Q: The target is a YCII-related domain-containing protein: MKYLILMQVDPTVLENLTDDQQKSIMDGHAAFMAEIKASGEMLSTHALGDPSQTTTVRARGGKPEVLDGPYAETKEFMGGYYLIDVESKDRAVELARKIPDASIDGLALEVRPVMFSDGEPV

The starting antibody Fv, numbered sequentially along each chain, is: VH: EVQLVQSGAEVKKPGSSVKVSCKASGGTLYKYAVSWVRQAPGQGLEWMGAIVQFYDITNYAQKFQGRVTITADESTSTAYMELSSLRSEDTAVYYCARSNPKTSNLKYWGQGTLVTVSS VL: NFMLTQPHSVSESPGKTVTISCTRSSGSIRGGSIQWYQQRPGSAPTTVIYEGSYRPSGVPDRFSGSIDSSSNSASLTISGLKTEDEADYYCQSAGEEPYSKIFGGGTKLTVL

In silico complex, binder last:
Amino acid sequence: MKYLILMQVDPTVLENLTDDQQKSIMDGHAAFMAEIKASGEMLSTHALGDPSQTTTVRARGGKPEVLDGPYAETKEFMGGYYLIDVESKDRAVELARKIPDASIDGLALEVRPVMFSDGEPV
Amino acid sequence: EVQLVQSGAEVKKPGSSVKVSCKASGGTLYKYAVSWVRQAPGQGLEWMGAIVQFYDITNYAQKFQGRVTITADESTSTAYMELSSLRSEDTAVYYCARSNPKTSNLKYWGQGTLVTVSS
Amino acid sequence: NFMLTQPHSVSESPGKTVTISCTRSSGSIRGGSIQWYQQRPGSAPTTVIYEGSYRPSGVPDRFSGSIDSSSNSASLTISGLKTEDEADYYCQSAGEEPYSKIFGGGTKLTVL
């Protein structure tokens, strides 16, 4: 079963991290990746750039319109994701609890099932 | 407290190179974005490039592409900016600044390094 | 890349309110996270507003930032002006390339 673990980020939290917290986050992600690669559960992961670098393409009058910036102007933004293949939702949530973000106020992880996928099997 | 301490002022001749250092104390550079920003006398701020050593990423402003080299040394918590083929219009104060790699705020700045290019 | 345009200078009396504009030339002002820096002579810039409207710890609440989509601009507002607010002020956005930064031309604030 495939799940997407979405990393939701409050930018004010990032601005106020101590260097020890930043180290723990980045080292913890590296350790997490090593663990789920070894178990064969990780399919892919990507860190995303600053949401101000987003370009939005949306429909206007039934035609595509290109806008700079994110579609939703929210405080939190999606900072990256893990795509995982696991035995159950309970395992997906167990994995999400191991990600450093789960232990930092103002950061969060959303675990969402993949309803369709098209790509190379891992 | 994170502090960025830069190397001292330099006087250079046209056609030469300069290498400015930026050392972090009370913190690290390795897991952060380090930008270099310059300011010519009486002028505004101009971004030159950045490094994120943890991701092995270096990006340069198009204006400086081919003349600027940004490097870092994790073991000494030091970043470097080298500008080659110096001209008189390269006379400026050169700043390093540290930001979270996922945001745009340059939160910590070095004191600046004056580079004077004259014959 | 786009440009950020600021007035070259502004002046106002102590106790009054000043607003410094930052207008984006192409693309939406909301497409960039906007920072405001204060720079006193001989010193490095310091952040007074980040992410459009947030104040770093230690910055007085008389400093505020806002975004206006209709004029495609950001604004820094300083109320209750003090003589120590006399400085150069720069707006900054993320640029179009990873980690790139675009600065406005700067505004000299004089408190008379």
């Amino acid at each position: 079963m495939k799940y997407l673990i979405l990393m939701q980020v409050d930018p004010t939290v990032l601005e106020n991290l101590t260097d020890d917290q930043q180290k723990s986050i980045m080292d913890g992600h590296a350790a997490f990746m090593a663990e789920i690669k070894a178990s064969g559960e990780m399919l892919s992961t990507h860190a995303l750039g600053d949401p101000s670098q987003t370009t939005t393409v949306r429909a206007r009058g039934g035609k595509p319109e290109v806008l700079d910036g994110p579609y939703a102007e929210t405080k939190e933004f999606m900072g990256g994701y893990y795509l995982i293949d696991v035995e159950s939702k309970d395992r997906a949530v167990e994995l999400a609890r191991k990600i450093p973000d789960a232990s930092i106020d103002g950061l969060a992880l959303e675990v969402r099932p993949v309803m369709f996928s098209d790509g190379e099997p891992v | 407290e994170v502090q960025l301490v830069q190397s001292g002022a330099e006087v250079k001749k046209p056609g030469s190179s300069v290498k400015v250092s930026c050392k972090a104390s009370g913190g690290t550079l390795y897991k952060y974005a380090v930008s270099w920003v310059r300011q010519a006398p009486g002028q505004g701020l101009e971004w030159m490039g950045a490094i994120v050593q943890f991701y092995d990423i270096t990006n340069y402003a198009q204006k400086f592409q081919g003349r600027v080299t940004i490097t870092a040394d994790e073991s000494t918590s030091t970043a470097y900016m080298e500008l080659s083929s110096l001209r008189s219009e390269d006379t400026a104060v050169y700043y390093c600044a540290r930001s979270n790699p996922k945001t745009s705020n340059l939160k910590y700045w070095g004191q600046g390094t004056l580079v004077t290019v004259s014959s | 890349n786009f440009m950020l345009t600021q007035p070259h200078s502004v002046s106002e009396s102590p106790g009054k309110t000043v607003t410094i504009s930052c207008t984006r030339s192409s693309g939406s002002i909301r497409g960039g996270s906007i920072q405001w820096y204060q720079q006193r002579p001989g010193s490095a810039p310091t952040t007074v507003i980040y992410e459009g409207s947030y104040r770093p710890s230690g910055v007085p609440d008389r400093f505020s930032g806002s975004i206006d989509s209709s004029s495609n601009s950001a604004s820094l507002t300083i109320s209750g002006l003090k003589t120590e607010d006399e400085a150069d002020y720069y707006c900054q956005s993320a640029g179009e390339e990873p980690y790139s930064k675009i600065f406005g031309g700067g505004t000299k604030l004089t408190v008379l």

All structures and outcomes here are computed predictions, and none comes from a measurement.

What happens with VH Tyr32Ser and VL Glu97Ser?

A: Predicted binding is greatly reduced, so the start remains the current lead. VH Tyr32 normally hydrogen-bonds to target Asp19 and rests against Asp19 and Gln22, while the VL Glu97 backbone bonds to target Gln53. Losing the ring may matter, but the variant cannot be placed reliably, so its contacts are unknown.

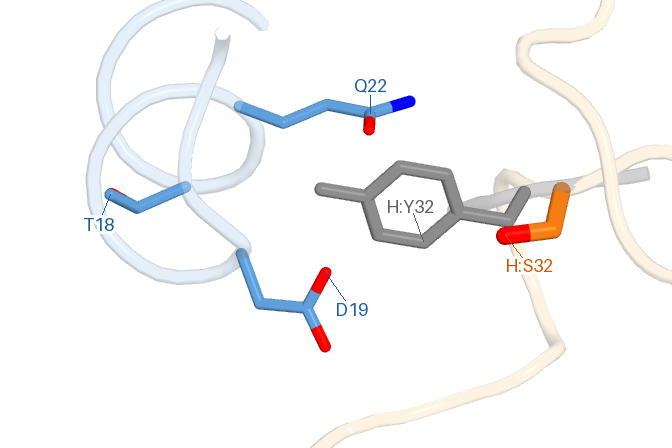
VH Tyr32Ser near target Asp19 and Gln22, with the old side chain gray, the new one orange and target residues blue. The close-ups each come from a single predicted structure, whose polar contacts are dashed; the text follows the consensus of the predictions, so the two can differ.

Q: What about VH Thr28Tyr with VH Asn105Lys?

A: Predicted binding is essentially unchanged, and neither is kept. VH Tyr28 retains the backbone hydrogen bond to target Asp19 and adds packing and hydrogen bonds with Asp19 and Lys23. VH Lys105 exchanges a hydrogen bond with target Glu15 for a salt bridge. However, VH Lys31 now lies near target Lys23, a like charge, and VL Tyr50 leaves target Thr12, possibly offsetting the gains.

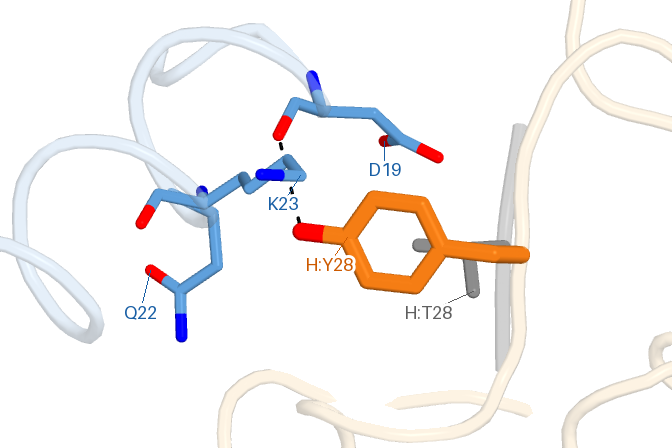
VH Tyr28 replacing threonine beside target Asp19, Gln22 and Lys23.

Q: How do VH Lys102Met and Thr103His fare in CDR-H3?

A: They leave predicted binding about level, so the start stays. Both original residues lie against target Leu14. The methionine instead meets target Ala47 and Gly79, and the histidine hydrogen-bonds to target Glu15. With VH Ser104 also losing its bonds to target Asp50, this looks like an even trade.

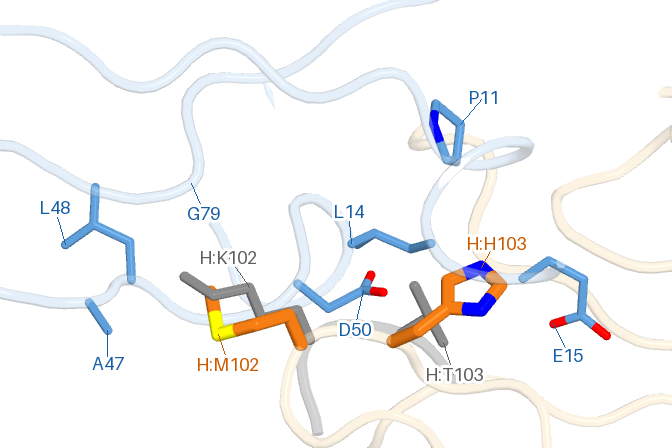
VH Lys102Met and Thr103His among target Leu14, Glu15, Ala47, Asp50 and Gly79.

Q: And VL Tyr54Asp with VL Gly95Phe?

A: This step sharply reduces predicted binding and is dropped. In the current lead, VL Tyr54 leans on target Thr12 and VL Gly95 grazes target Gln53. The variant has no dependable modelled arrangement. Lost aromatic packing or crowding by phenylalanine could be responsible.

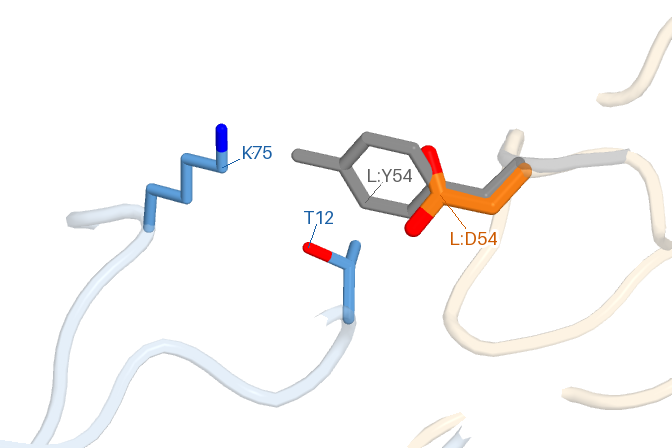
VL Tyr54Asp laid onto the earlier design's pose, near target Thr12 and Lys75.

Q: What do VH Thr28Arg and Tyr32Lys do in CDR-H1?

A: Predicted binding is again far lower, and the start is retained. Both original residues hydrogen-bond to target Asp19, the threonine through its backbone. Positive side chains might seem suited to an aspartate, but the structure is too uncertain to show any pairing. Charge may be a poor substitute for the tyrosine ring.

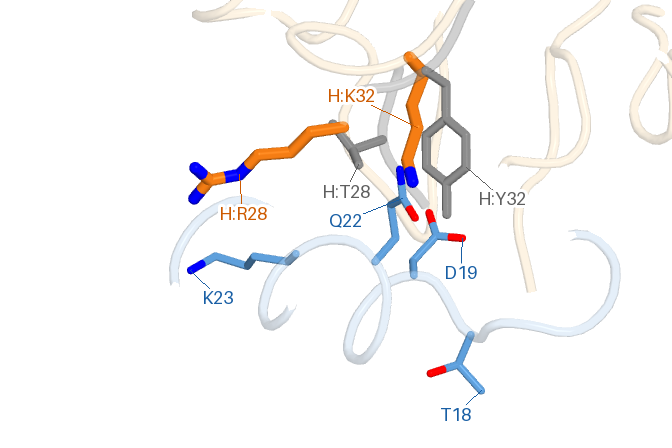
VH Thr28Arg and Tyr32Lys overlaid on the earlier design's pose, beside target Asp19, Gln22 and Lys23.

Q: What follows from VH Phe54Tyr and Thr103Leu?

A: Predicted binding improves, making this the current lead. Where threonine met only target Leu14, VH Leu103 spans Pro11, Leu14 and Glu15. VH Tyr54 keeps the phenylalanine's contact with target Met26. A larger nonpolar side chain at VH 103 plausibly fills its site better, though the two replacements cannot be separated. The gain comes despite some losses, including the contact between VH Tyr55 and target Met26.

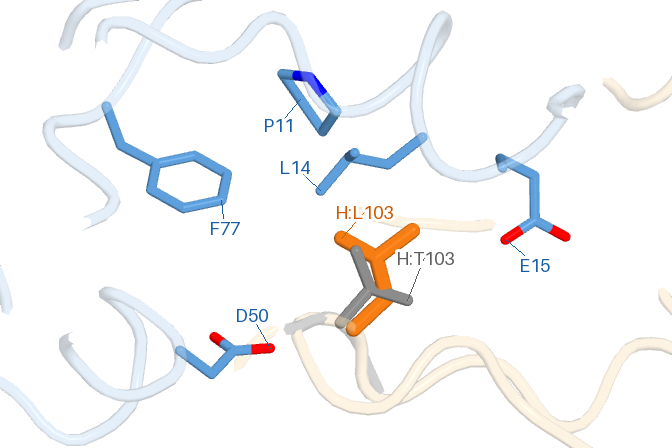
VH Thr103Leu with target Pro11, Leu14, Glu15 and Phe77.

Q: On that background, what about VH Tyr32Phe and VL Pro98Lys?

A: There is no real change in predicted binding, and neither carries forward. VH Phe32 loses the hydrogen bond to target Asp19 but still lies against Asp19 and Gln22, suggesting that the ring matters more than its hydroxyl. VL Pro98 only brushed target Gln53, and the lysine finds no lasting partner.

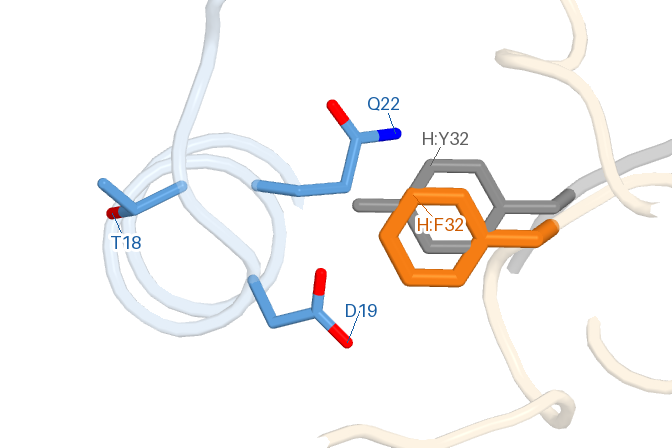
VH Tyr32Phe beside target Thr18, Asp19 and Gln22.

Q: How does the design respond to VH Lys31Pro and VL Gly32Pro?

A: With improved predicted binding, so both prolines enter the current lead. VH Pro31 gives up the lysine's salt bridge to target Asp27, keeps contact with Met26, and adds packing and a backbone hydrogen bond to Gln22. VL Gly32 skimmed target Ser52, whereas the proline makes no consistent contact. Nearby, VL Arg30 gains bonds to the backbone of target Pro70 and Tyr71. Proline restricts backbone motion, so either replacement might settle its loop into a useful shape.

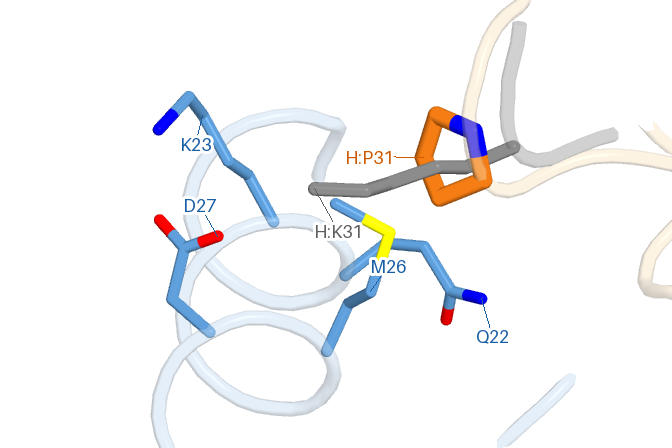
VH Lys31Pro facing target Gln22, Met26 and Asp27.

Q: What is the effect of VH Tyr32Thr with VL Pro32Gln?

A: Predicted binding is reduced, and the pair is set aside. VH Thr32 loses the tyrosine's hold on target Asp19 and Gln22. VL Gln32, unlike the proline, touches target Ser52 and bonds to its backbone. That apparently cannot make up for removing the aromatic ring, the proline, or both.

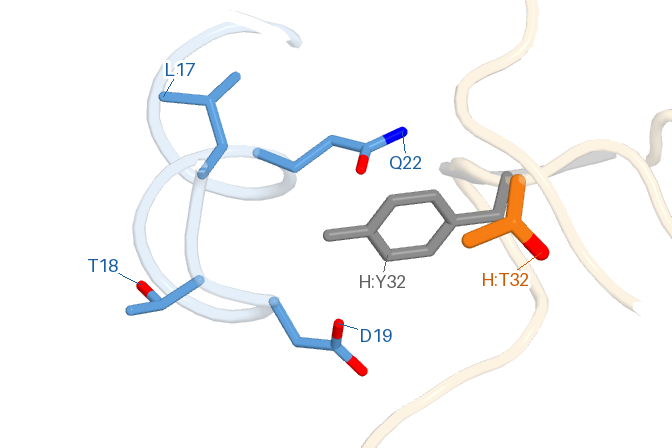
VH Tyr32Thr near target Leu17, Asp19 and Gln22.

Q: And VH Thr28Val together with VH Pro31Tyr?

A: This pair improves predicted binding and joins the current lead. VH Val28 keeps the backbone bond to target Asp19 and now also nestles against it. VH Tyr31 preserves the backbone bond to target Gln22, while its packing shifts from Gln22 and Met26 to Lys23 and Met26. In CDR-H2, VH Tyr54 gains hydrogen bonds to target Asp27 and the Met26 backbone, and VH Tyr55 returns to Met26. Together, the replacements seem to help both loops cover this helix.

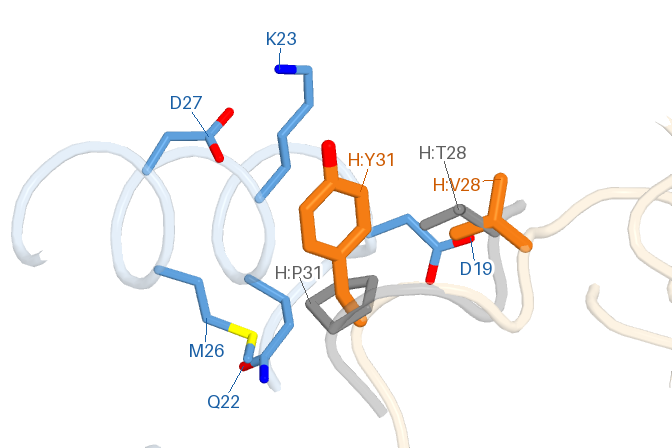
VH Thr28Val and Pro31Tyr along target Asp19, Gln22, Lys23 and Met26.

Q: What comes of VH Tyr32Val and VL Gly95Ala?

A: The result is reduced predicted binding, so the current lead stands. VH Val32 does not maintain the tyrosine's contacts with target Asp19 and Gln22, and VH Val28 loses its packing against Asp19. VL Ala95 bonds to target Gln53 through its backbone, as glycine does in the current lead. The missing ring is therefore the likelier cause.

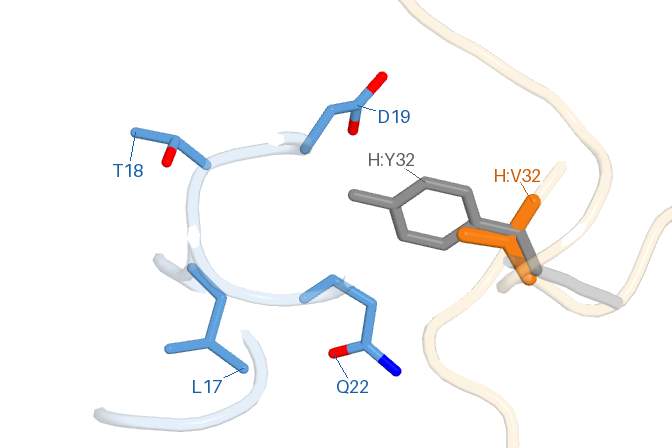
VH Tyr32Val with target Leu17, Asp19 and Gln22.

Q: How about VH Tyr55Phe and Lys107Arg?

A: Predicted binding holds steady, and neither is adopted. Either ring at VH 55 rests on target Met26, so the hydroxyl seems dispensable. VH Lys107 lay against target Glu15 and bonded to its backbone, while arginine hardly reaches it. New packing between VH Asn105 and that glutamate may compensate.

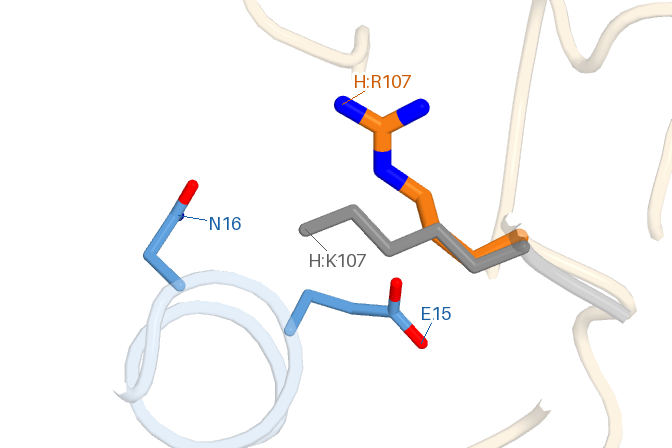
VH Lys107Arg next to target Glu15 and Asn16.

Q: What happens with VH Asn100Tyr and VL Tyr54Leu?

A: They reduce predicted binding and are discarded. VH Asn100 hydrogen-bonds to target Gln22 and the Leu14 backbone. Tyrosine trades these bonds for one to the target Leu17 backbone, plus packing across Leu14, Glu15, Leu17 and Gln22. VL Leu54 touches target Pro11 and Thr12 as its predecessor did. The asparagine's bonds may be worth more than added bulk, but the contacts do not settle the cause.

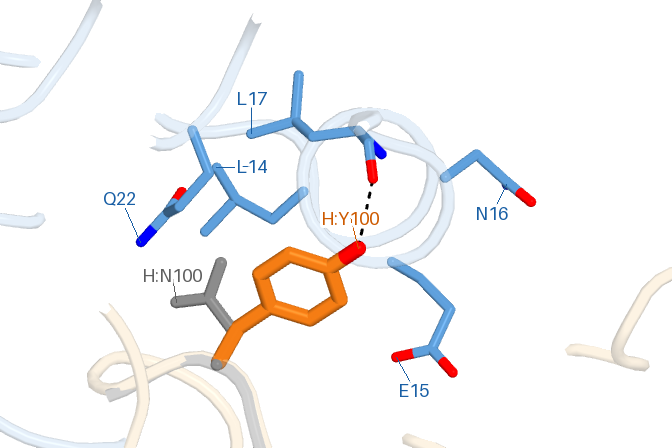
VH Asn100Tyr among target Leu14, Glu15, Leu17 and Gln22.

Q: And VL Ser28Asn with VL Gly31Arg, in CDR-L1?

A: Predicted binding is much the same, leaving the current lead in place. VL Asn28 still bonds through its backbone to target Asp68 but loses the serine's contact with Leu67. VL Arg31 bonds to the backbone of target Glu73, a residue the glycine also engaged. VL Arg30 loses contacts with target Leu67 and Asp68 yet escapes the like charge of target Arg58, so the effects may cancel.

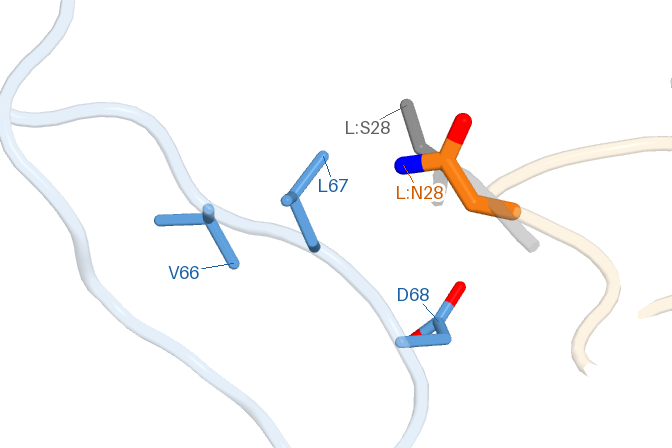
VL Ser28Asn beside target Val66, Leu67 and Asp68.

Q: Which design ranks highest overall?

A: The current lead, carrying VH Thr28Val, Lys31Tyr, Phe54Tyr and Thr103Leu, plus VL Gly32Pro. Its predicted binding is greatly improved over the start, with moderate confidence in the modelled interface.

Its sequence is: VH: EVQLVQSGAEVKKPGSSVKVSCKASGGVLYYYAVSWVRQAPGQGLEWMGAIVQYYDITNYAQKFQGRVTITADESTSTAYMELSSLRSEDTAVYYCARSNPKLSNLKYWGQGTLVTVSS VL: NFMLTQPHSVSESPGKTVTISCTRSSGSIRGPSIQWYQQRPGSAPTTVIYEGSYRPSGVPDRFSGSIDSSSNSASLTISGLKTEDEADYYCQSAGEEPYSKIFGGGTKLTVL

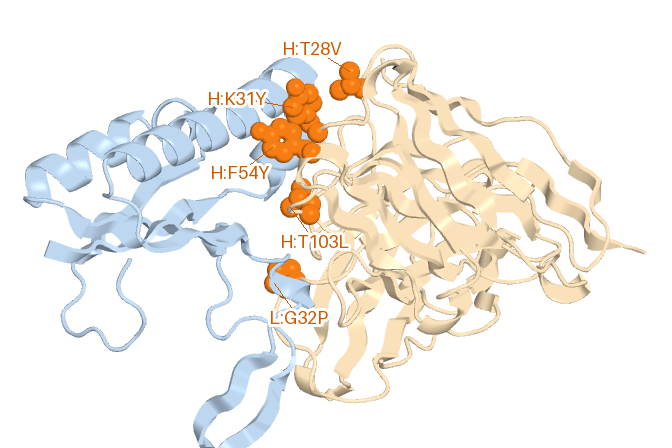
The whole final complex, with the target pale blue, the binder pale orange and side chains that differ from the start as orange spheres.

Q: What does this target want from a binder?

A: Because replacements come in pairs, preferences at single positions are inferences. The predictions most consistently favor an aromatic ring at VH 32, against target Asp19 and Gln22. Along the same helix, they favor valine at VH 28 and tyrosines at VH 31 and 54, with either tyrosine or phenylalanine at VH 55. VH Arg98 supplies a salt bridge to target Asp19, though no step varies it.

In CDR-H3, the favored arrangement has nonpolar VH Leu103 against target Pro11, Leu14, Glu15 and Phe77, with small, polar VH Asn100 providing hydrogen bonds. In VL, it has proline at 32, Tyr54 over target Pro11 and Thr12, and backbone bonds to target Gln53, Asp68 and Glu73.

The predictions argue against small or charged residues at VH 32 and, more tentatively, against bulky rings at VH 100 or VL 95 and removing the ring at VL 54. Overall, they favor close packing on the target's helices with backbone hydrogen bonds preserved, while extra salt bridges bring no evident gain.